User: An isoleucine on a helix of the target, right next to a glutamate, sits amid the loops of my nanobody. The target is 4a-hydroxytetrahydrobiopterin dehydratase from Dothideomycetes.

Target sequence: MQPKIATGEDENKVKSELEELVSSGWQLDKNEVQVAKTYHLASYRNVKFLSLEIMSRSQLKNHHPVLTTTVSSVTVHWTTHNPPGLTEKDTLMAKYCDNVAEIIGTVDPEESKKCGSAQSQI

Starting nanobody: QVQLVESGGALVQPGGSLRLSCAASGFVSSIKAMRWYRQAPGKEREWVAGMTHSTGLTSYEDSVKGRFTISRDDARNTVYLQMNSLKPEDTAVYYCNVHSRRNYWGQGTQVTVSS

The predicted pose of the binder on its target:
């Protein structure tokens, strides 16, 4: 699968960054030229914190994702519309998302199905 | 094997300050994040603050933003939580967490904010 990288970008750099993101669980959608990842959280409180951190950074960087939440998960999609394709804005924001999720802590998908139990198992 | 020991918990009046420490004994490689949690009586343990190891990015839960600061001293293998403007609702056992290939937890230190 070949990513569609936006005009004017350093293609080798963006491709390298995308490979790192894929190795960390991001999925490249060849039909939409975007990357996406779903984070599973132990509580809705953590869904809220992750979502707000992502939205605040998006406002600061003037680069906005498609963000979908459930009671126990956050799915984030990154792409650039003008010019269309993947850019370093997308890869930098994806890395930011991974960092914040790590700060808050994520759980396996099976654990997230127990949202509201707020188990602090370790 | 790694062990974490929290210290600095005390009884303090509202508006006071405390600094919690979390000292690591042993070697921890490939650290991803350092975090503080707390557990109030009759409640579940909740995330309070965290920091990425590599970039030092920090984040805080809403009720402590502007009052608490997470920091570290790599030379001493110690993570800190500076707590200012303490309120009765901050009363809890505070736990240090270090995430690498697994989660390491301390035994906790009691913070009590009471007039």
């Amino acid at each position: 699968m070949q990513p569609k990288i936006a005009t004017g970008e350093d293609e080798n750099k963006v491709k390298s960054e995308l490979e790192e993101l894929v190795s960390s669980g991001w999925q490249l959608d060849k039909n939409e030229v975007q990357v996406a990842k779903t984070y599973h959280l132990a509580s809705y409180r953590n869904v809220k914190f992750l979502s707000l951190e992502i939205m605040s950074r998006s406002q600061l960087k003037n680069h906005h994702p498609v963000l979908t939440t459930t009671v126990s998960s956050v799915t984030v999609h990154w792409t650039t519309h003008n010019p269309p394709g993947l850019t370093e804005k997308d890869t930098l924001m994806a890395k930011y998302c991974d960092n914040v999720a790590e700060i808050i802590g994520t759980v396996d998908p099976e654990e997230s199905k127990k949202c509201g139990s707020a188990q602090s198992q370790i | 094997q790694v062990q974490l020991v929290e210290s600095g918990g005390a009884l303090v009046q509202p508006g006071g300050s405390l600094r919690l420490s979390c000292a690591a004994s042993g070697f921890v490689s490939s650290i991803k994040a350092m975090r503080w949690y707390r557990q109030a009586p009759g409640k579940e343990r909740e995330w309070v603050a965290g920091m990425t190891h590599s970039t030092g990015l920090t984040s805080y839960e809403d009720s402590v933003k502007g009052r608490f600061t997470i920091s570290r001293d790599d030379a001493r293998n110690t993570v800190y939580l500076q707590m200012n403007s303490l309120k009765p609702e901050d009363t809890a056992v505070y736990y240090c967490n270090v995430h690498s290939r697994r989660n390491y937890w301390g035994q906790g230190t009691q913070v009590t904010v009471s007039s």

How do they fit together?

Advisor: All structures and binding outcomes here are computed predictions, with no assay behind them. Numbering runs sequentially along each chain, with no antibody scheme. Your isoleucine is target I103, which binder R35, W47, T52, L57 and S59 all touch. CDR1 faces its neighbour E102, while the framework meets target R45, F49 and E53. Substitutions are always in the nanobody, and each variant is compared with the template, the best design so far.

User: What happens with K32R and L57I?

Advisor: K32 in CDR1 rests against target E102, and L57 in CDR2 against target Y96, N99 and I103. The variant is a much poorer predicted binder, with no reliable pose. Isoleucine's early branch may fit badly, but the two effects cannot be separated.

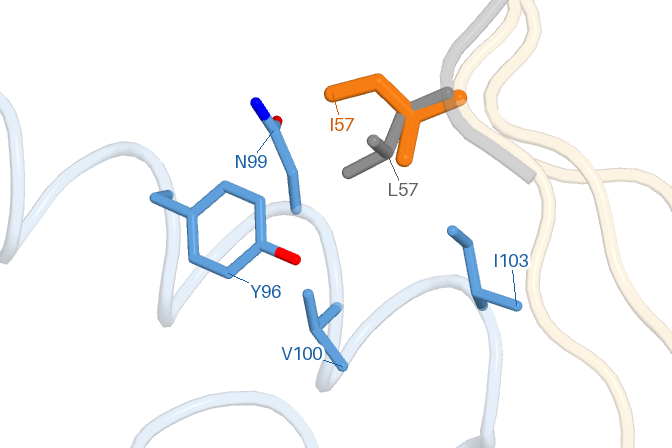
L57I beside target Y96, N99, V100 and I103, with the old side chain gray, the new orange and target residues blue. Here and below, any dashes link polar atoms that lie close in one sampled model; a bond that most other predictions lack is treated as absent in the text.

User: And L57H, T58G, S59E and N103G?

Advisor: Alongside L57, T58 grazes target I103, while S59 touches it and hydrogen-bonds to target E53. Binder N103, in CDR3, has no lasting contact. Predicted binding is far poorer, and the model cannot place the nanobody confidently. A glutamate at 59 might repel E53.

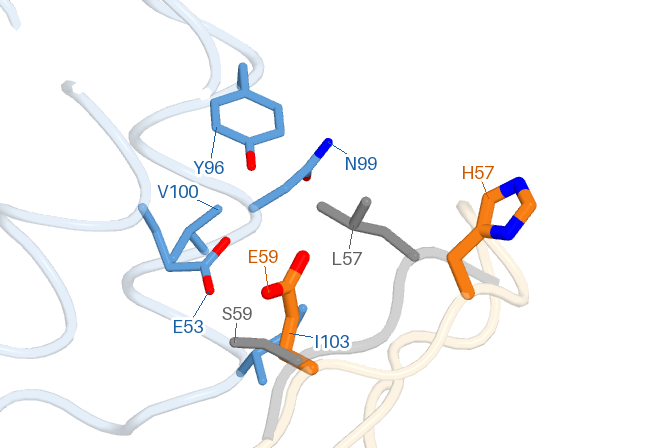
L57H and S59E on the template's pose, near target E53, Y96 and I103.

User: How about R35Y, G50E and L57G?

Advisor: R35 in CDR1 forms a salt bridge with target E102 and hydrogen-bonds to the backbone of E102 and I103. G50 in CDR2 skims I103, and L57 packs against it. This is a far poorer predicted binder, without a settled pose. Tyrosine probably cannot reproduce arginine's bonds, and glycine at 57 leaves nothing to pack.

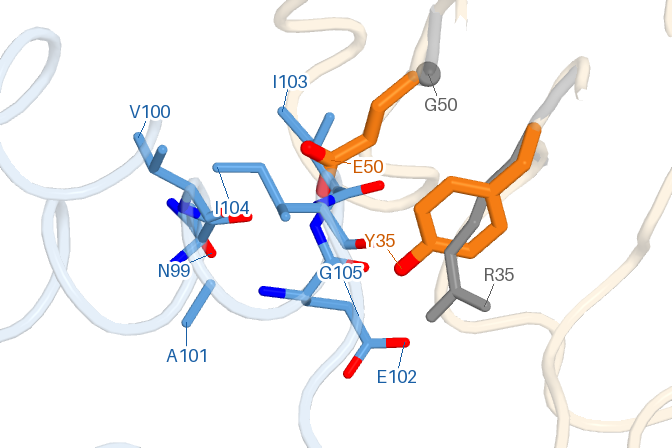
R35Y and G50E on the template's pose, near target N99 through G105.

User: What about T52L with L57M?

Advisor: Both CDR2 residues lie against target N99 and I103, with L57 also reaching Y96. The pair makes a much better predicted binder and becomes the template. Binder L52 adds contact with target E102, and M57 keeps the same partners, though binder S59 and D62 lose contacts. Longer nonpolar side chains plausibly cover I103 more fully, but neither substitution can be credited alone.

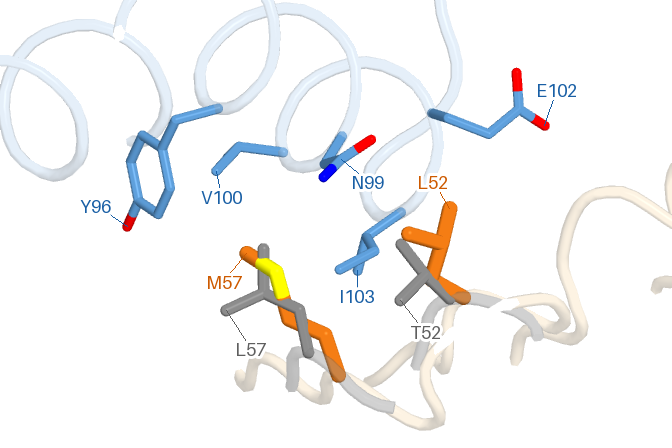
L57M and T52L beside target Y96, N99, E102 and I103.

User: What do V28I, A33V and H99E do?

Advisor: In CDR1, V28 has no stable contact and A33 touches target E102. H99 in CDR3 hydrogen-bonds to that glutamate. The result is a better predicted binder, so all three are carried forward. V33 now also reaches target I103, while binder I28 and E99 make no steady contact. S59 and D62 regain their contacts, K32 slips away from E102, and R35 loses its salt bridge but keeps its backbone bonds. Extra nonpolar packing may outweigh the losses.

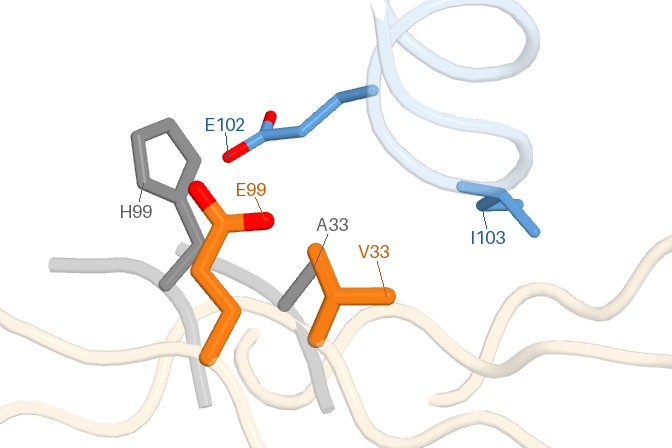
A33V and H99E beside target E102 and I103.

User: What about S29P, K32R and S100A?

Advisor: K32 now only brushes target E102, and neither S29 in CDR1 nor S100 in CDR3 holds a contact. The variant is a much poorer predicted binder with an uncertain pose. Such sparse contacts do not explain the drop.

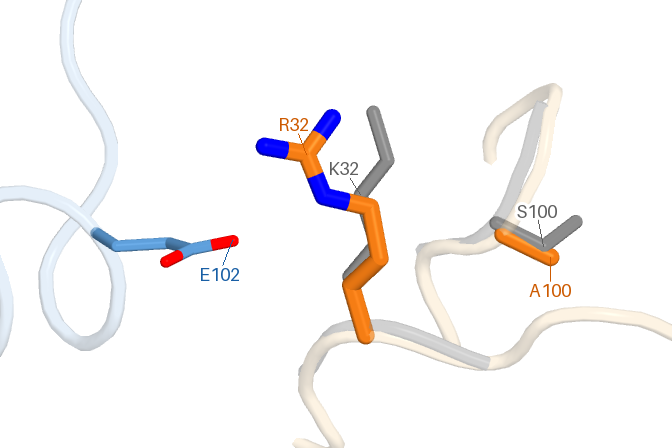
K32R and S100A on the template's pose, with target E102.

User: And just K32R and S100A?

Advisor: The same light touch between K32 and target E102 is at stake. This too is a far poorer predicted binder that cannot be placed reliably, so the proline is not needed for the loss.

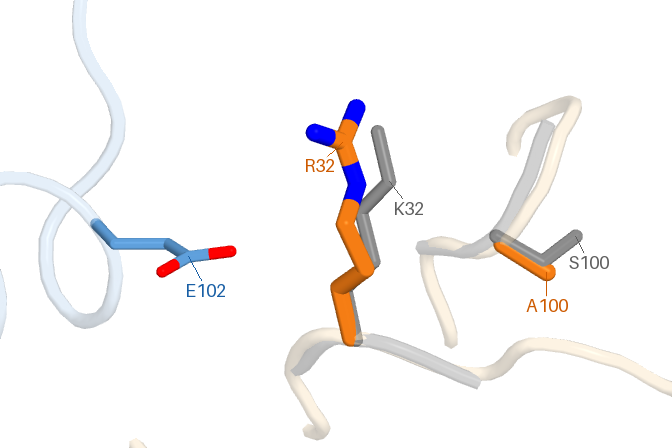
K32R and S100A overlaid on the template's pose, alongside target E102.

User: How do R35D, G50A and N103T fare?

Advisor: R35 bonds to the backbone of target E102 and I103, G50 grazes I103, and binder N103 has no steady partner. Predicted binding is much poorer, with no dependable pose. Aspartate cannot donate those hydrogen bonds and may repel E102.

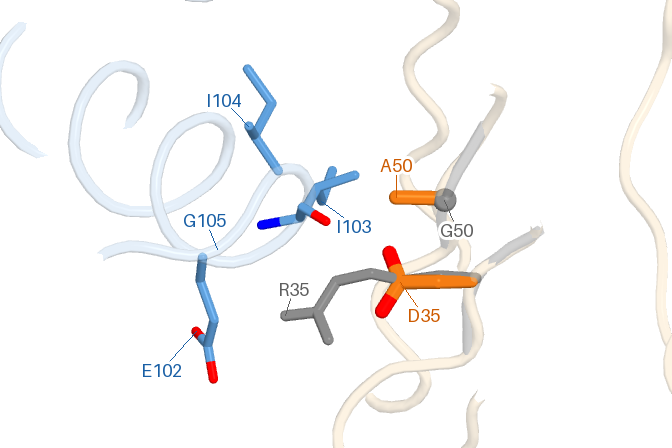
R35D and G50A on the template's pose, near target E102 through G105.

User: What about L52V and N103Y?

Advisor: Binder L52 covers target N99, E102 and I103, whereas binder N103 makes no lasting contact. They yield a far poorer predicted binder with no clear pose. Valine may lose leucine's reach, but the similarly sized threonine supports a pose in the starting design, so the tyrosine could also matter.

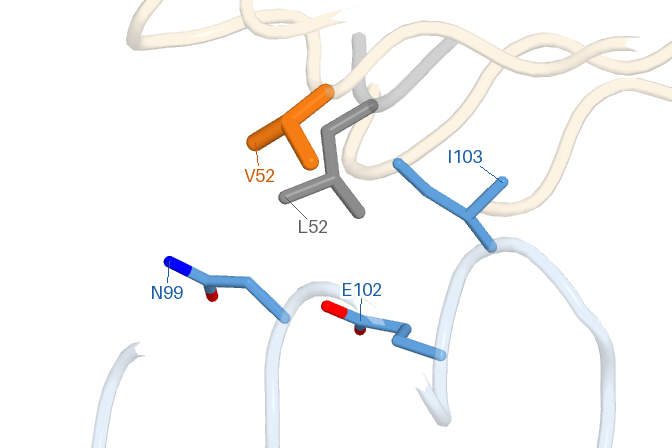
L52V beside target N99, E102 and I103.

User: And V33D, M57Q, T58Y and S59N?

Advisor: All four original residues touch target I103, T58 only faintly. V33 also meets E102, M57 meets Y96 and N99, and S59 bonds to E53. The variant is a much poorer predicted binder, its placement unresolved. Polar groups at 33 and 57 probably suit I103 badly, and aspartate would face E102's like charge.

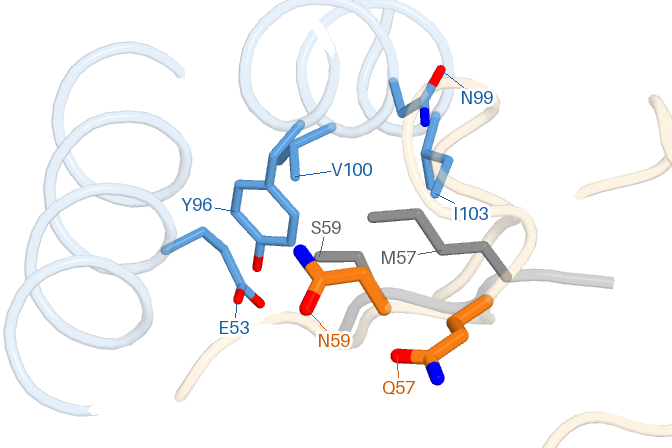
M57Q and S59N on the template's pose, near target E53, Y96 and I103.

User: What happens with G50S and S59Y?

Advisor: G50 skims target I103, and S59 sits between I103 and E53. Here the predicted binding is far poorer, and no convincing pose emerges. Both substitutions add bulk where space may be tight.

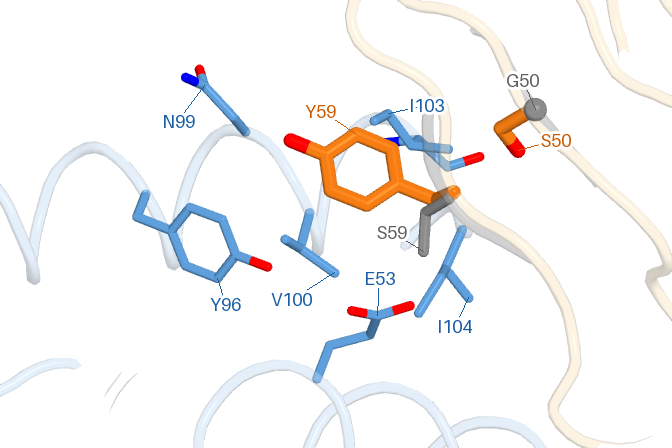
S59Y and G50S on the template's pose, near target E53, I103 and I104.

User: How about G50D, M57V, S59F and N103Q?

Advisor: G50, M57 and S59 border target I103, with S59 also bonding to E53. Binder N103 has no regular partner. This combination is a much poorer predicted binder and lacks a trustworthy pose. Phenylalanine cannot keep that bond, valine shortens the reach at 57, and aspartate may bury a charge.

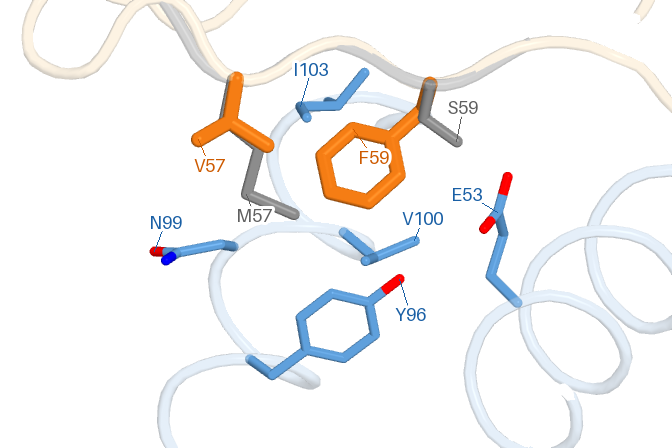
S59F and M57V on the template's pose, near target E53, Y96 and I103.

User: And R35N, M57Q, S59R and N103K?

Advisor: These replace R35's bonds to the target backbone, M57's packing and S59's bond to target E53, plus the unengaged binder N103. The outcome is a far poorer predicted binder, with its position in doubt. Arginine could in principle pair with E53, but may be too large, and asparagine is probably too short to replace R35.

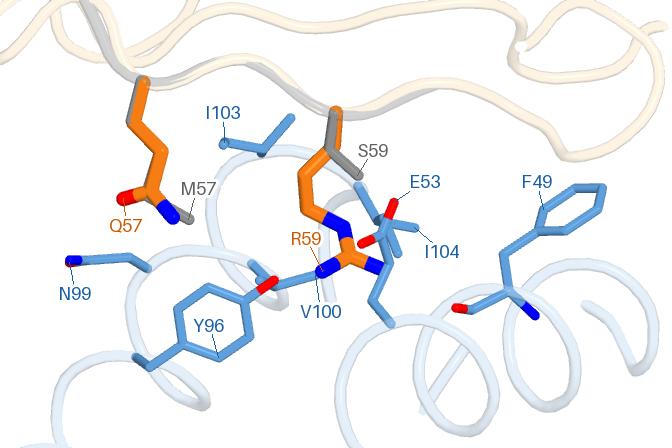
M57Q and S59R on the template's pose, near target F49, E53, Y96 and I103.

User: What about S29P, K32R, S54K and S100A?

Advisor: K32 brushes target E102, and the three serines, including S54 in CDR2, have no stable contacts. This variant is a better predicted binder and becomes the template. R32 forms a salt bridge with E102, while P29, K54 and A100 remain unengaged. Only S54K distinguishes it from the much poorer three-substitution variant, which the contacts do not explain. Added positive charge near an acidic patch might help, but arginine alone cannot take the credit.

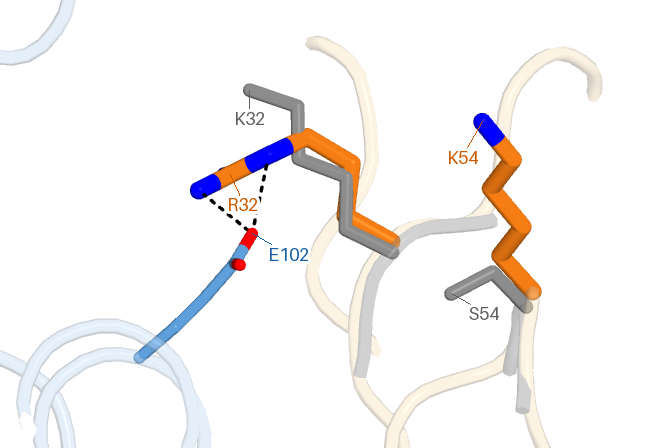
K32R and S54K with target E102.

User: What do G50L, L52E and T58N do?

Advisor: G50 and T58 lightly touch target I103, and binder L52 lies across N99, E102 and I103. Together they give a much poorer predicted binder with no firm pose. Glutamate at 52 may repel E102, and leucine could crowd position 50.

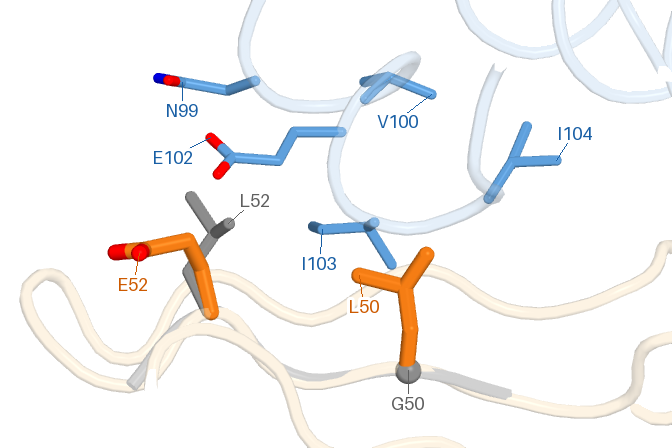
L52E and G50L on the template's pose, near target N99, E102 and I103.

User: And R32H, G50A, L52D and S59T?

Advisor: R32 pairs with target E102, G50 and binder L52 border I103, and S59 bonds to target E53. The variant is a far poorer predicted binder, and its pose is unreliable. Mostly neutral histidine probably gives up the salt bridge, while aspartate puts an acid beside E102.

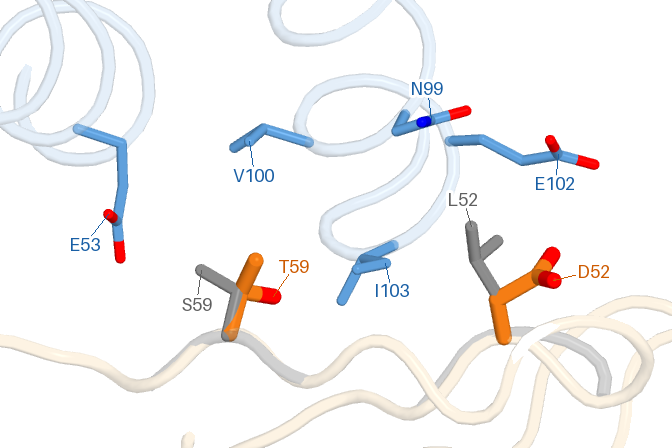
L52D and S59T on the template's pose, near target E53, E102 and I103.

User: Which design is best overall, and what does this target want?

Advisor: The best carries V28I, S29P, K32R, A33V, T52L, S54K, L57M, H99E and S100A. It is a much better predicted binder than the start, with a confidently modelled interface.

Final nanobody: QVQLVESGGALVQPGGSLRLSCAASGFIPSIRVMRWYRQAPGKEREWVAGMLHKTGMTSYEDSVKGRFTISRDDARNTVYLQMNSLKPEDTAVYYCNVEARRNYWGQGTQVTVSS

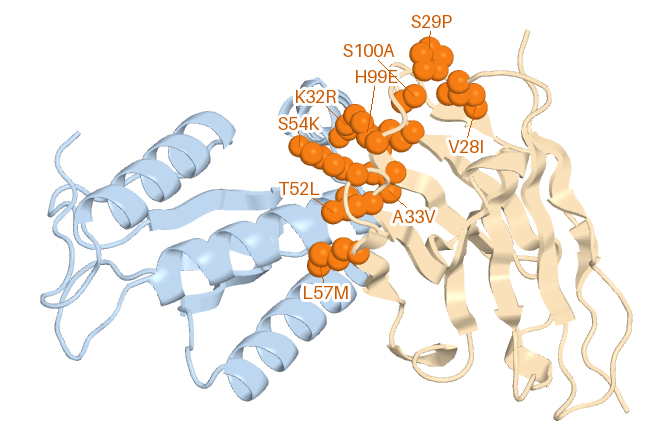
The final complex, with the target pale blue, the binder pale orange and changed side chains as orange spheres.

The predictions favor nonpolar cover for target I103 and the helix around it: binder valine at 33, leucine at 52 and methionine at 57. They favor arginine at 35 for bonds to the backbone of target E102 and I103, and arginine at 32 to pair with E102, though that substitution appears in an improved design only alongside K54. Binder G50 and S59 seem best kept small, with the serine bonding to target E53.

The framework, never varied here, supplies the rest. Binder E46 and E61 pair with target R45, K65 pairs with target E53, W47 packs against target F49 and I104, and D62 touches target F49 and L52.

The predictions disfavor acids at binder 33, 35 and 52, any side chain at 50, bulk at 59, and short, beta-branched or polar residues at 57. Because these substitutions come in groups, each single-position preference remains an inference.